A minibinder against bacterial adenylyl-sulfate kinase

The starting design is a helical, 69-residue minibinder that lays its second and third helices against a bacterial adenylyl-sulfate kinase. All structures and binding effects described here are computed, not measured.

Target sequence: MSGKVLWLTGLPCSGKTTISIKLTEIFLEKKINIIYLDNDVMRSEGSLNSDLGFSTKDREENIRRIIGLTKLLIEQDINVVVAVISPYKEMRQRARNILGEGFIEVYIHAPLEVCEKRDVKDMYKKARNGEISNFTGISDPYEEPENPELIIETSNQTVEESVQDILVYINKHF

Starting binder: DNKERLKYLEKEVEKLVEKLMKKNGDHAEFYISMFKNLKKKTDDEETLIEAMAALISQMKFILKIEEKK

Modelled complex:
């Protein structure tokens, strides 16, 4: 049986990373084989995507490399949590097509104004000031998933509640 | 060239496995097995280098989690 993929998509600062880290901790405590992938992990110096910038072409290549690595891992019966913006429907559709029946699209949703108030890394501030181009939610679009397996509304619940919703879904369907 | 890069990455994996073994032997055995399977199933040296670099990054992440305990 191949591994499963939790593909968390959403705006910058929607809660993807926090939820993904908590999920990963829970799975490791339960001795479940899991790998956590996000942009910070993949873009660190010496990592797979450290050579990439933030252009549309670089974002597409980043997603392609993450899909390839994820496919390699799930073929080894390893579960993967991916936390990336993946703003375009075609990016997520490509992931779904390649990764197969174990692909679970989880839409981590919060309204733009909520994400902007969080602005943990001052990225929205820099995008508004013109210091960053092609920033998802400001100067670049985010295309909402049409048929995700799960939608997590982070603006009105805690991280713990969001994680629990995902765990309930996983236990019910796998 | 790629053989030199692979030797370097293998040494890094070994160092991280040693650290992880002290913290959680089951996690260490998991990464040892995954490394062996990647080497067997990956024909292309460039692909193996990329997978190993990602593996190293993940092991560093897991060690940070284990140090919180």
């Amino acid at each position: 049986m191949s591994g499963k993929v939790l593909w968390l998509t959403g705006l910058p600062c929607s809660g993807k990373t926090t939820i993904s880290i908590k999920l990963t901790e829970i799975f490791l405590e339960k001795k479940i084989n899991i790998i956590y992938l996000d942009n910070d992990v993949m873009r660190s110096e010496g990592s797979l995507n450290s050579d990439l910038g933030f252009s549309t072409k670089d974002r597409e290549e980043n997603i392609r490399r993450i899909i390839g690595l994820t496919k390699l891992l799930i073929e080894q019966d390893i579960n993967v949590v991916v936390a990336v913006i993946s703003p375009y429907k075609e990016m997520r559709q490509r992931a779904r097509n390649i990764l197969g029946e174990g692909f679970i699209e989880v839409y981590i949703h919060a309204p733009l104004e909520v994400c902007e108030k969080r602005d943990v890394k001052d990225m929205y501030k820099k995008a508004r000031n013109g210091e960053i181009s092609n920033f998802t939610g400001i100067s670049d679009p985010y295309e909402e998933p049409e048929n995700p397996e799960l939608i997590i509304e982070t603006s009105n619940q805690t991280v713990e509640e969001s994680v629990q919703d995902i765990l309930v879904y996983i236990n019910k369907h796998f | 060239d790629n053989k030199e890069r692979l030797k370097y990455l293998e040494k890094e994996v070994e160092k991280l496995v040693e650290k992880l073994m002290k913290k959680n032997g089951d996690h260490a055995e998991f990464y040892i097995s995954m490394f062996k399977n990647l080497k067997k199933k990956t024909d292309d040296e460039e692909t193996l280098i990329e997978a190993m670099a990602a593996l190293i990054s993940q092991m560093k992440f897991i060690l940070k989690i284990e140090e919180k305990k």

On the binder's second helix, D26 forms a salt bridge with target K31, while H27, F30, M34 and K41 rest against target L28, N33, I35/I78 and Q76, respectively. On the third, E50 and A54 meet target L48 and L69, S57 hydrogen-bonds to target S47, Q58 to the backbone of target Y36, and F61 lies against target I21 and Y36. Each design mutates the template, meaning the best binder so far.

A to N at position 53 with S to N at position 57 is predicted to bind about as well as the template. On the third helix, N57 trades a hydrogen bond to target S47 for one to the V41 backbone, and N53 only grazes that valine. The exchange looks even, and neither mutation is kept.

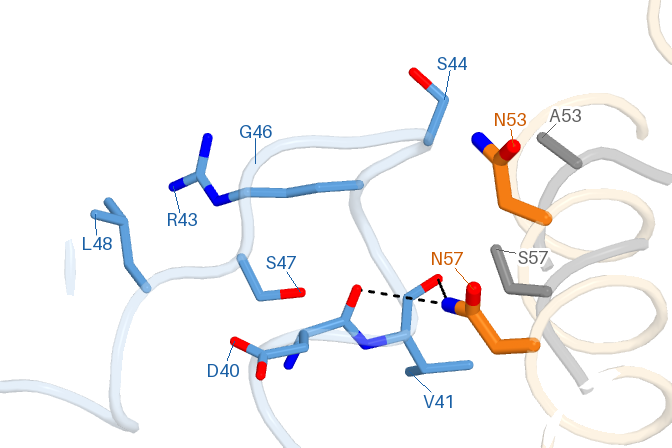
S to N at 57 and A to N at 53, with old side chains gray, new ones orange, and target residues, including V41, S47 and L48, blue. In every panel, a dashed line is a polar contact in that particular model; a bond that most other predictions lack is treated as absent in the text.

With A to L at position 53, the binder shows no real change in predicted affinity. Leucine packs against target L48, which alanine only brushed, but the added contact brings no evident benefit. The template stays.

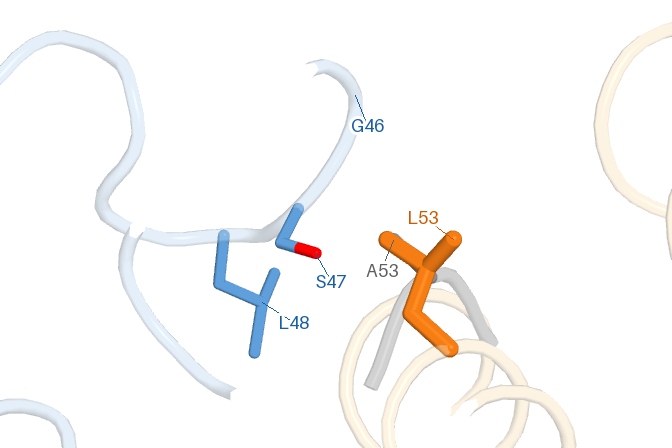
A to L at 53, with target G46, S47 and L48.

Changing F to Q at position 30 and I to W at position 65 greatly increases predicted affinity. Q30 still lies against target N33. Where isoleucine hardly reached target E25, W65 spreads over E25, L28 and E29, a helical surface that plausibly suits a broad ring. The pose also shifts: binder Y31 gains a hydrogen bond to the target I34 backbone, and S57 loses its bond to target S47. Credit cannot be divided, and both mutations enter the template.

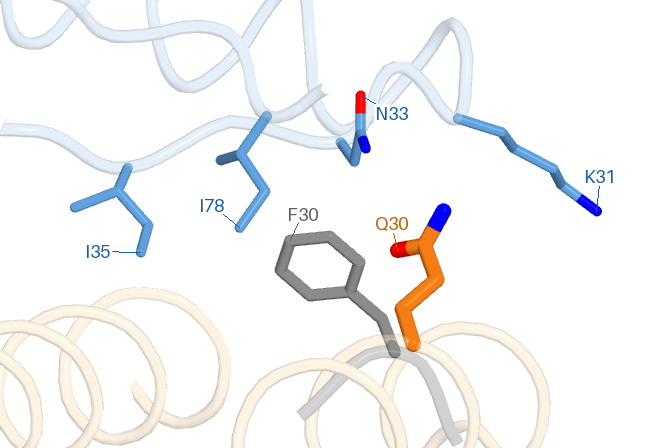
F to Q at 30, with target K31, N33, I35 and I78.

D to E at position 26 with E to A at position 50 appears to leave modelled binding unchanged. E26 preserves the salt bridge to target K31. A50 gives up a hydrogen bond to the target L48 backbone but touches L48 and L69, which may compensate. The pair is not retained.

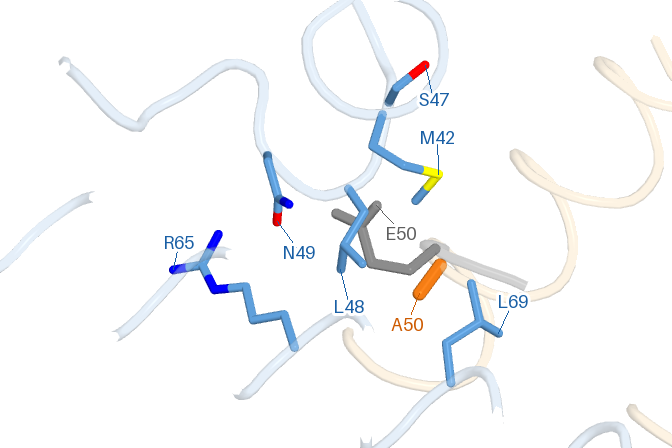
E to A at 50, with target S47, L48 and L69.

T to Y at position 42 gives weaker predicted binding than the template. The threonine, in the loop between the binder's second and third helices, had no steady contact, whereas tyrosine reaches target L72 and hydrogen-bonds to E75. These gains do not explain the decline, and the template stands.

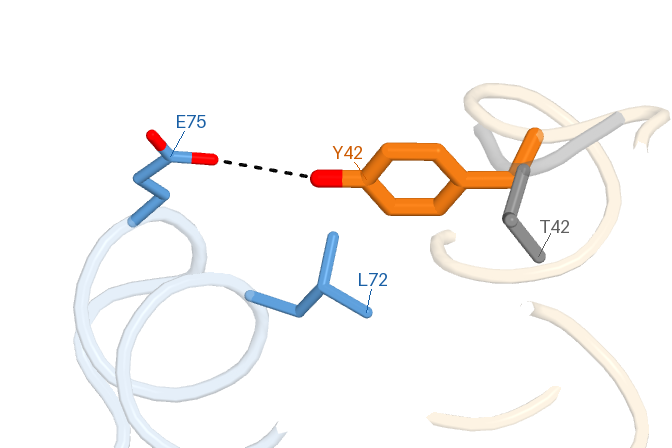
T to Y at 42, with target L72 and E75.

Carrying D to E at position 26 and S to D at position 57, the binder shows a large loss of predicted affinity. E26 now misses target K31, and binder Y31 and E50 lose their bonds to the target backbone. D57 stays against target V41 and bonds to S47, but may be paying to bury a charge near acidic E45. Both are discarded.

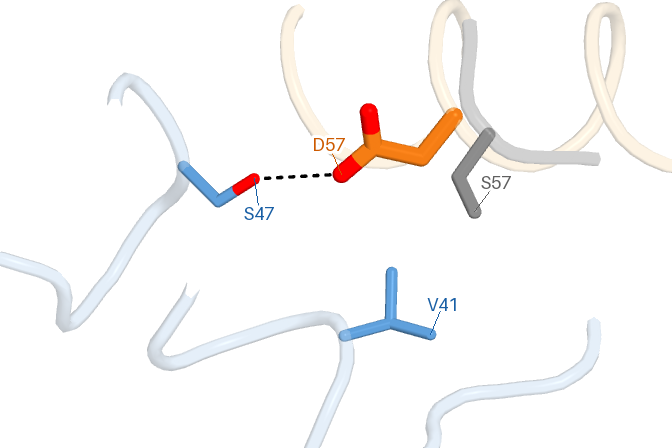
S to D at 57, with target V41 and S47.

Changing D to N at position 26 and I to T at position 49 decreases predicted affinity. Neutral N26 cannot form the salt bridge with target K31, and the smaller, polar T49 leaves target L48. Either loss could matter, and neither mutation goes forward.

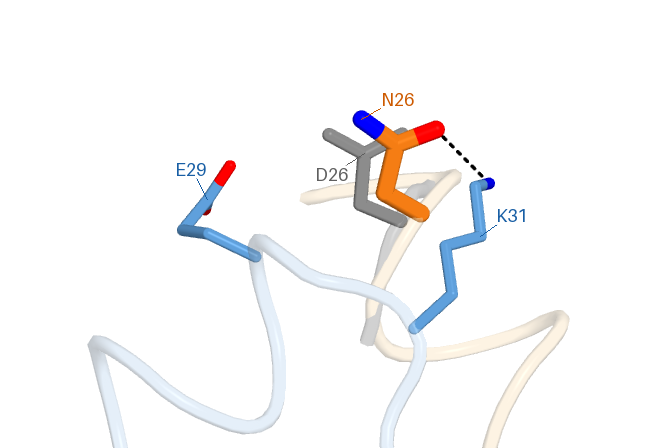
D to N at 26, with target E29 and K31 and the old binder laid onto the new pose.

H to L at position 27 appears to improve modelled binding. Leucine actually touches target L28 less than histidine did, so the contacts offer no explanation, though a nonpolar neighbor may suit that leucine better. L27 joins the template.

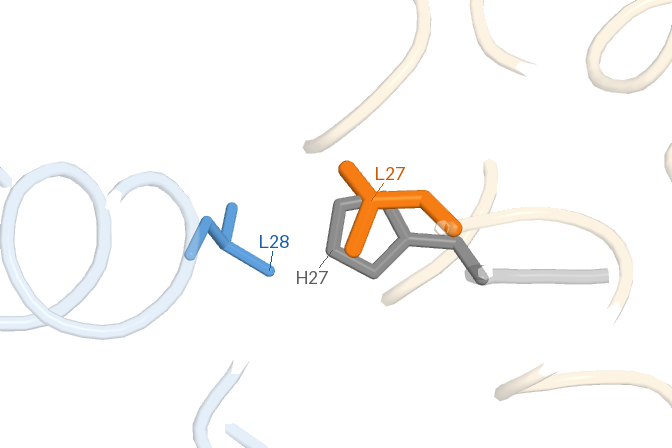
H to L at 27, with target L28.

F to W at position 61 is predicted to bind far more weakly than the template. Phenylalanine sits among target I21, T24, E25, L28 and Y36. Tryptophan loses L28 and Y36, and binder Y31 loses its bond to the target I34 backbone. The larger ring probably cannot seat in this hollow, so F61 stays.

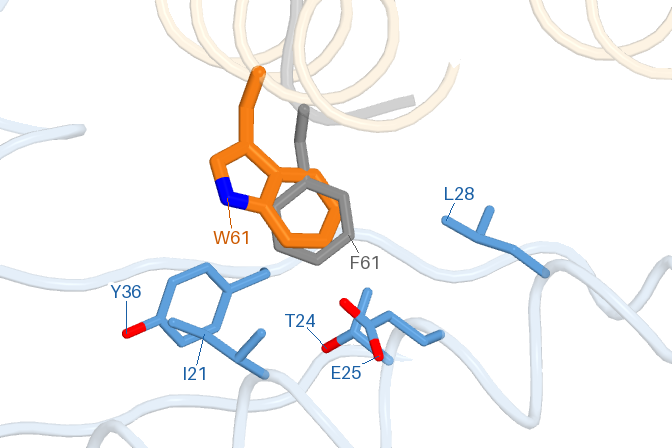
F to W at 61, with target I21, T24, E25, L28 and Y36.

With I to A at position 62, the binder gains predicted affinity. Alanine all but withdraws from target L28, and binder R5 and Y8 lose their hydrogen bonds to target G46 and E45. Relief of crowding beside binder F61 and W65 is conceivable, but the contacts do not show it. A62 is carried forward.

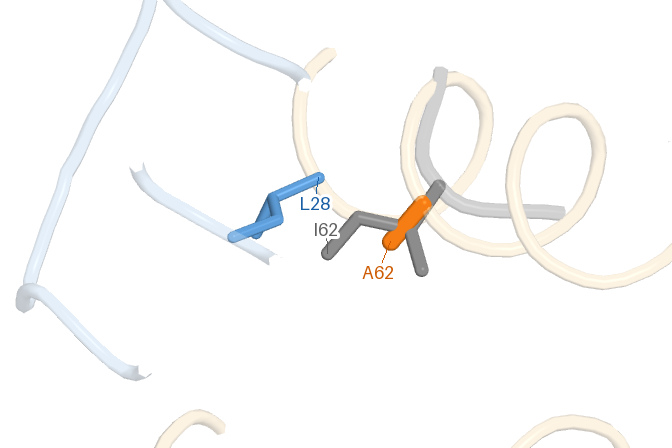
I to A at 62, with target L28.

Changing E to F at position 46 and A to P at position 51 does not appreciably alter predicted affinity. F46 newly reaches target L48, and P51 firms up contact with L69 and L72. Meanwhile the binder's second helix loses packing on target N33, I35 and L72, perhaps cancelling the gain. The template is unchanged.

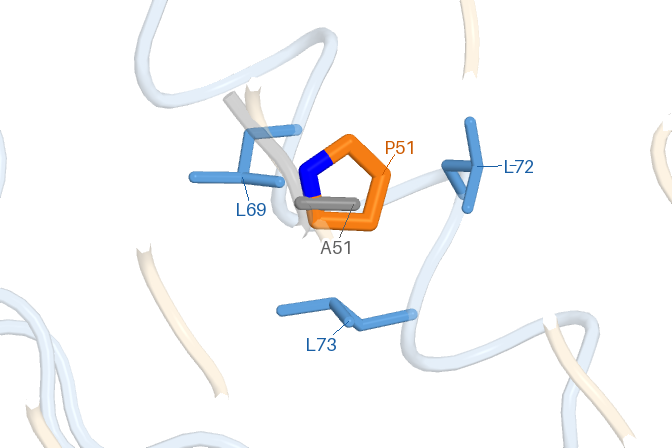
A to P at 51, with target L69, L72 and L73.

T to Y at position 42 with A to V at position 51 appears to improve modelled binding. Both old residues merely skimmed the target. V51 now nestles against target L72 and L73, while Y42 lies on L72 and Q76 and bonds to the L72 backbone. Tyrosine alone was unfavorable earlier, so its value may depend on V51 or the intervening mutations. Both enter the template.

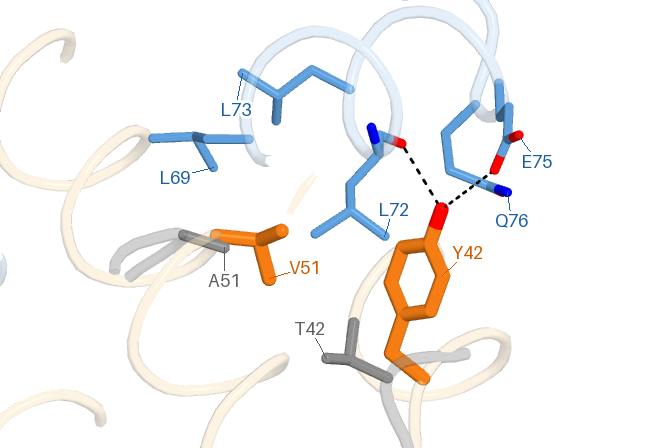
T to Y at 42 and A to V at 51, with target L69, L72, L73, E75 and Q76.

D to E at position 26, on its own, is equivalent to the template in predicted binding. The salt bridge to target K31 survives, although binder K68 loses one to target E25. This hints that D57 caused the earlier large loss, albeit on a different template. D26 remains.

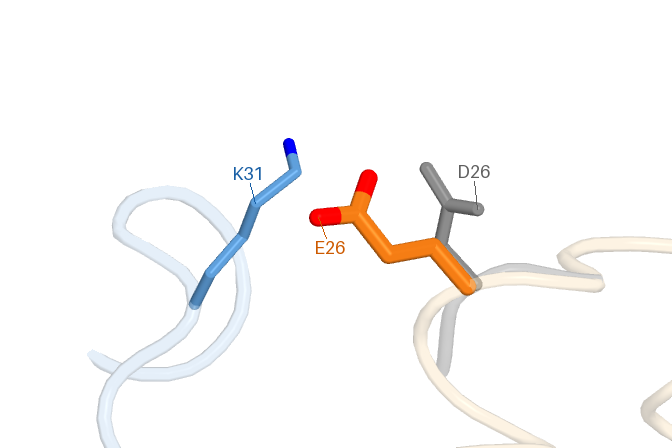
D to E at 26, with target K31.

With Y to I at position 42, the binder loses predicted affinity. Isoleucine makes no steady contact, giving up target L72 and Q76, and binder V51 slips off target L73. Tyrosine's reach and hydroxyl seem to matter in this setting, and it is retained.

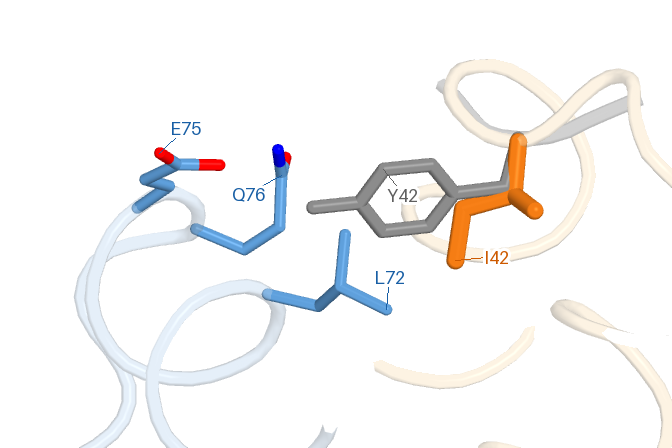
Y to I at 42, with target L72, E75 and Q76.

Changing E to D at position 50 and A to M at position 53 leaves predicted affinity about the same. D50 still meets target L48, while M53 moves from target E45 and L48 to S47. This loop again seems indifferent to extra bulk at binder position 53, and neither mutation is adopted.

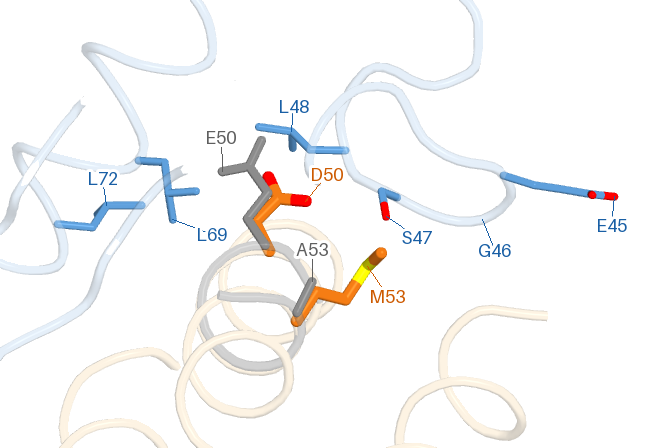
A to M at 53 and E to D at 50, with target E45, S47 and L48.

A to Y at position 28 with E to A at position 50 appears to impair modelled binding. A50 keeps target L48, and binder position 28 has no steady target contact either way. Since A50 was tolerated in an earlier pair, Y28 may be disturbing the binder's own packing, but nothing isolates it. The template is kept.

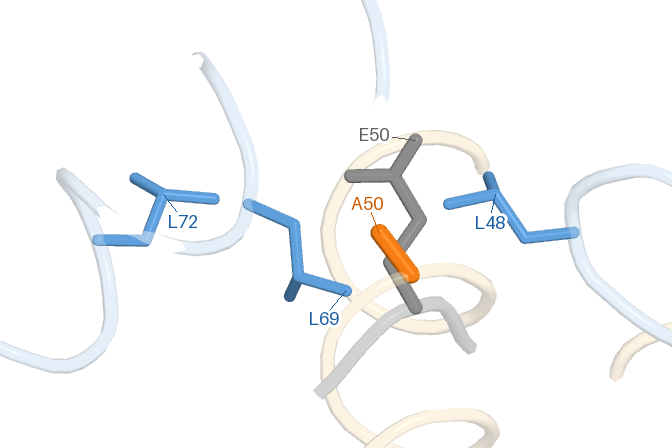
E to A at 50, with target L48, L69 and L72.

The best design overall carries L27, Q30, Y42, V51, A62 and W65. It is predicted to bind far better than the start, with a confidently modelled interface.

Final binder: DNKERLKYLEKEVEKLVEKLMKKNGDLAEQYISMFKNLKKKYDDEETLIEVMAALISQMKFALKWEEKK

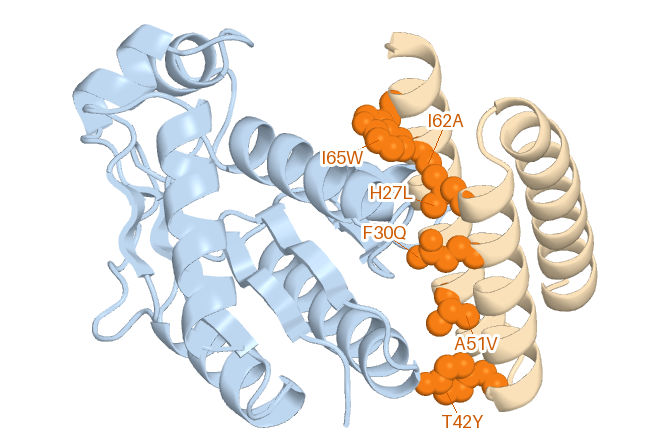
The final complex, with the target pale blue, the binder pale orange and the side chains that differ from the start as orange spheres.

Against this target, the predictions favor a binder that covers two largely nonpolar patches. Around target I21, L28 and Y36, they favor phenylalanine at binder position 61, leucine at 27 and a small residue at 62, with W65 lying alongside, introduced together with Q30. Around target L69, L72 and L73, they favor V51 paired with Y42. Between the patches, binder Q58 bonds to the target Y36 backbone. At the rim, an acid at binder position 26 meets target K31, while binder K60, K68 and K69 pair with target E45, E25 and E29.

The predictions argue against tryptophan at binder position 61 and isoleucine at 42 and, less certainly because they came in pairs, against D57, Y28, and N26 with T49. Added bulk facing target L48 brings no evident gain, so fit appears to count for more than extra contact.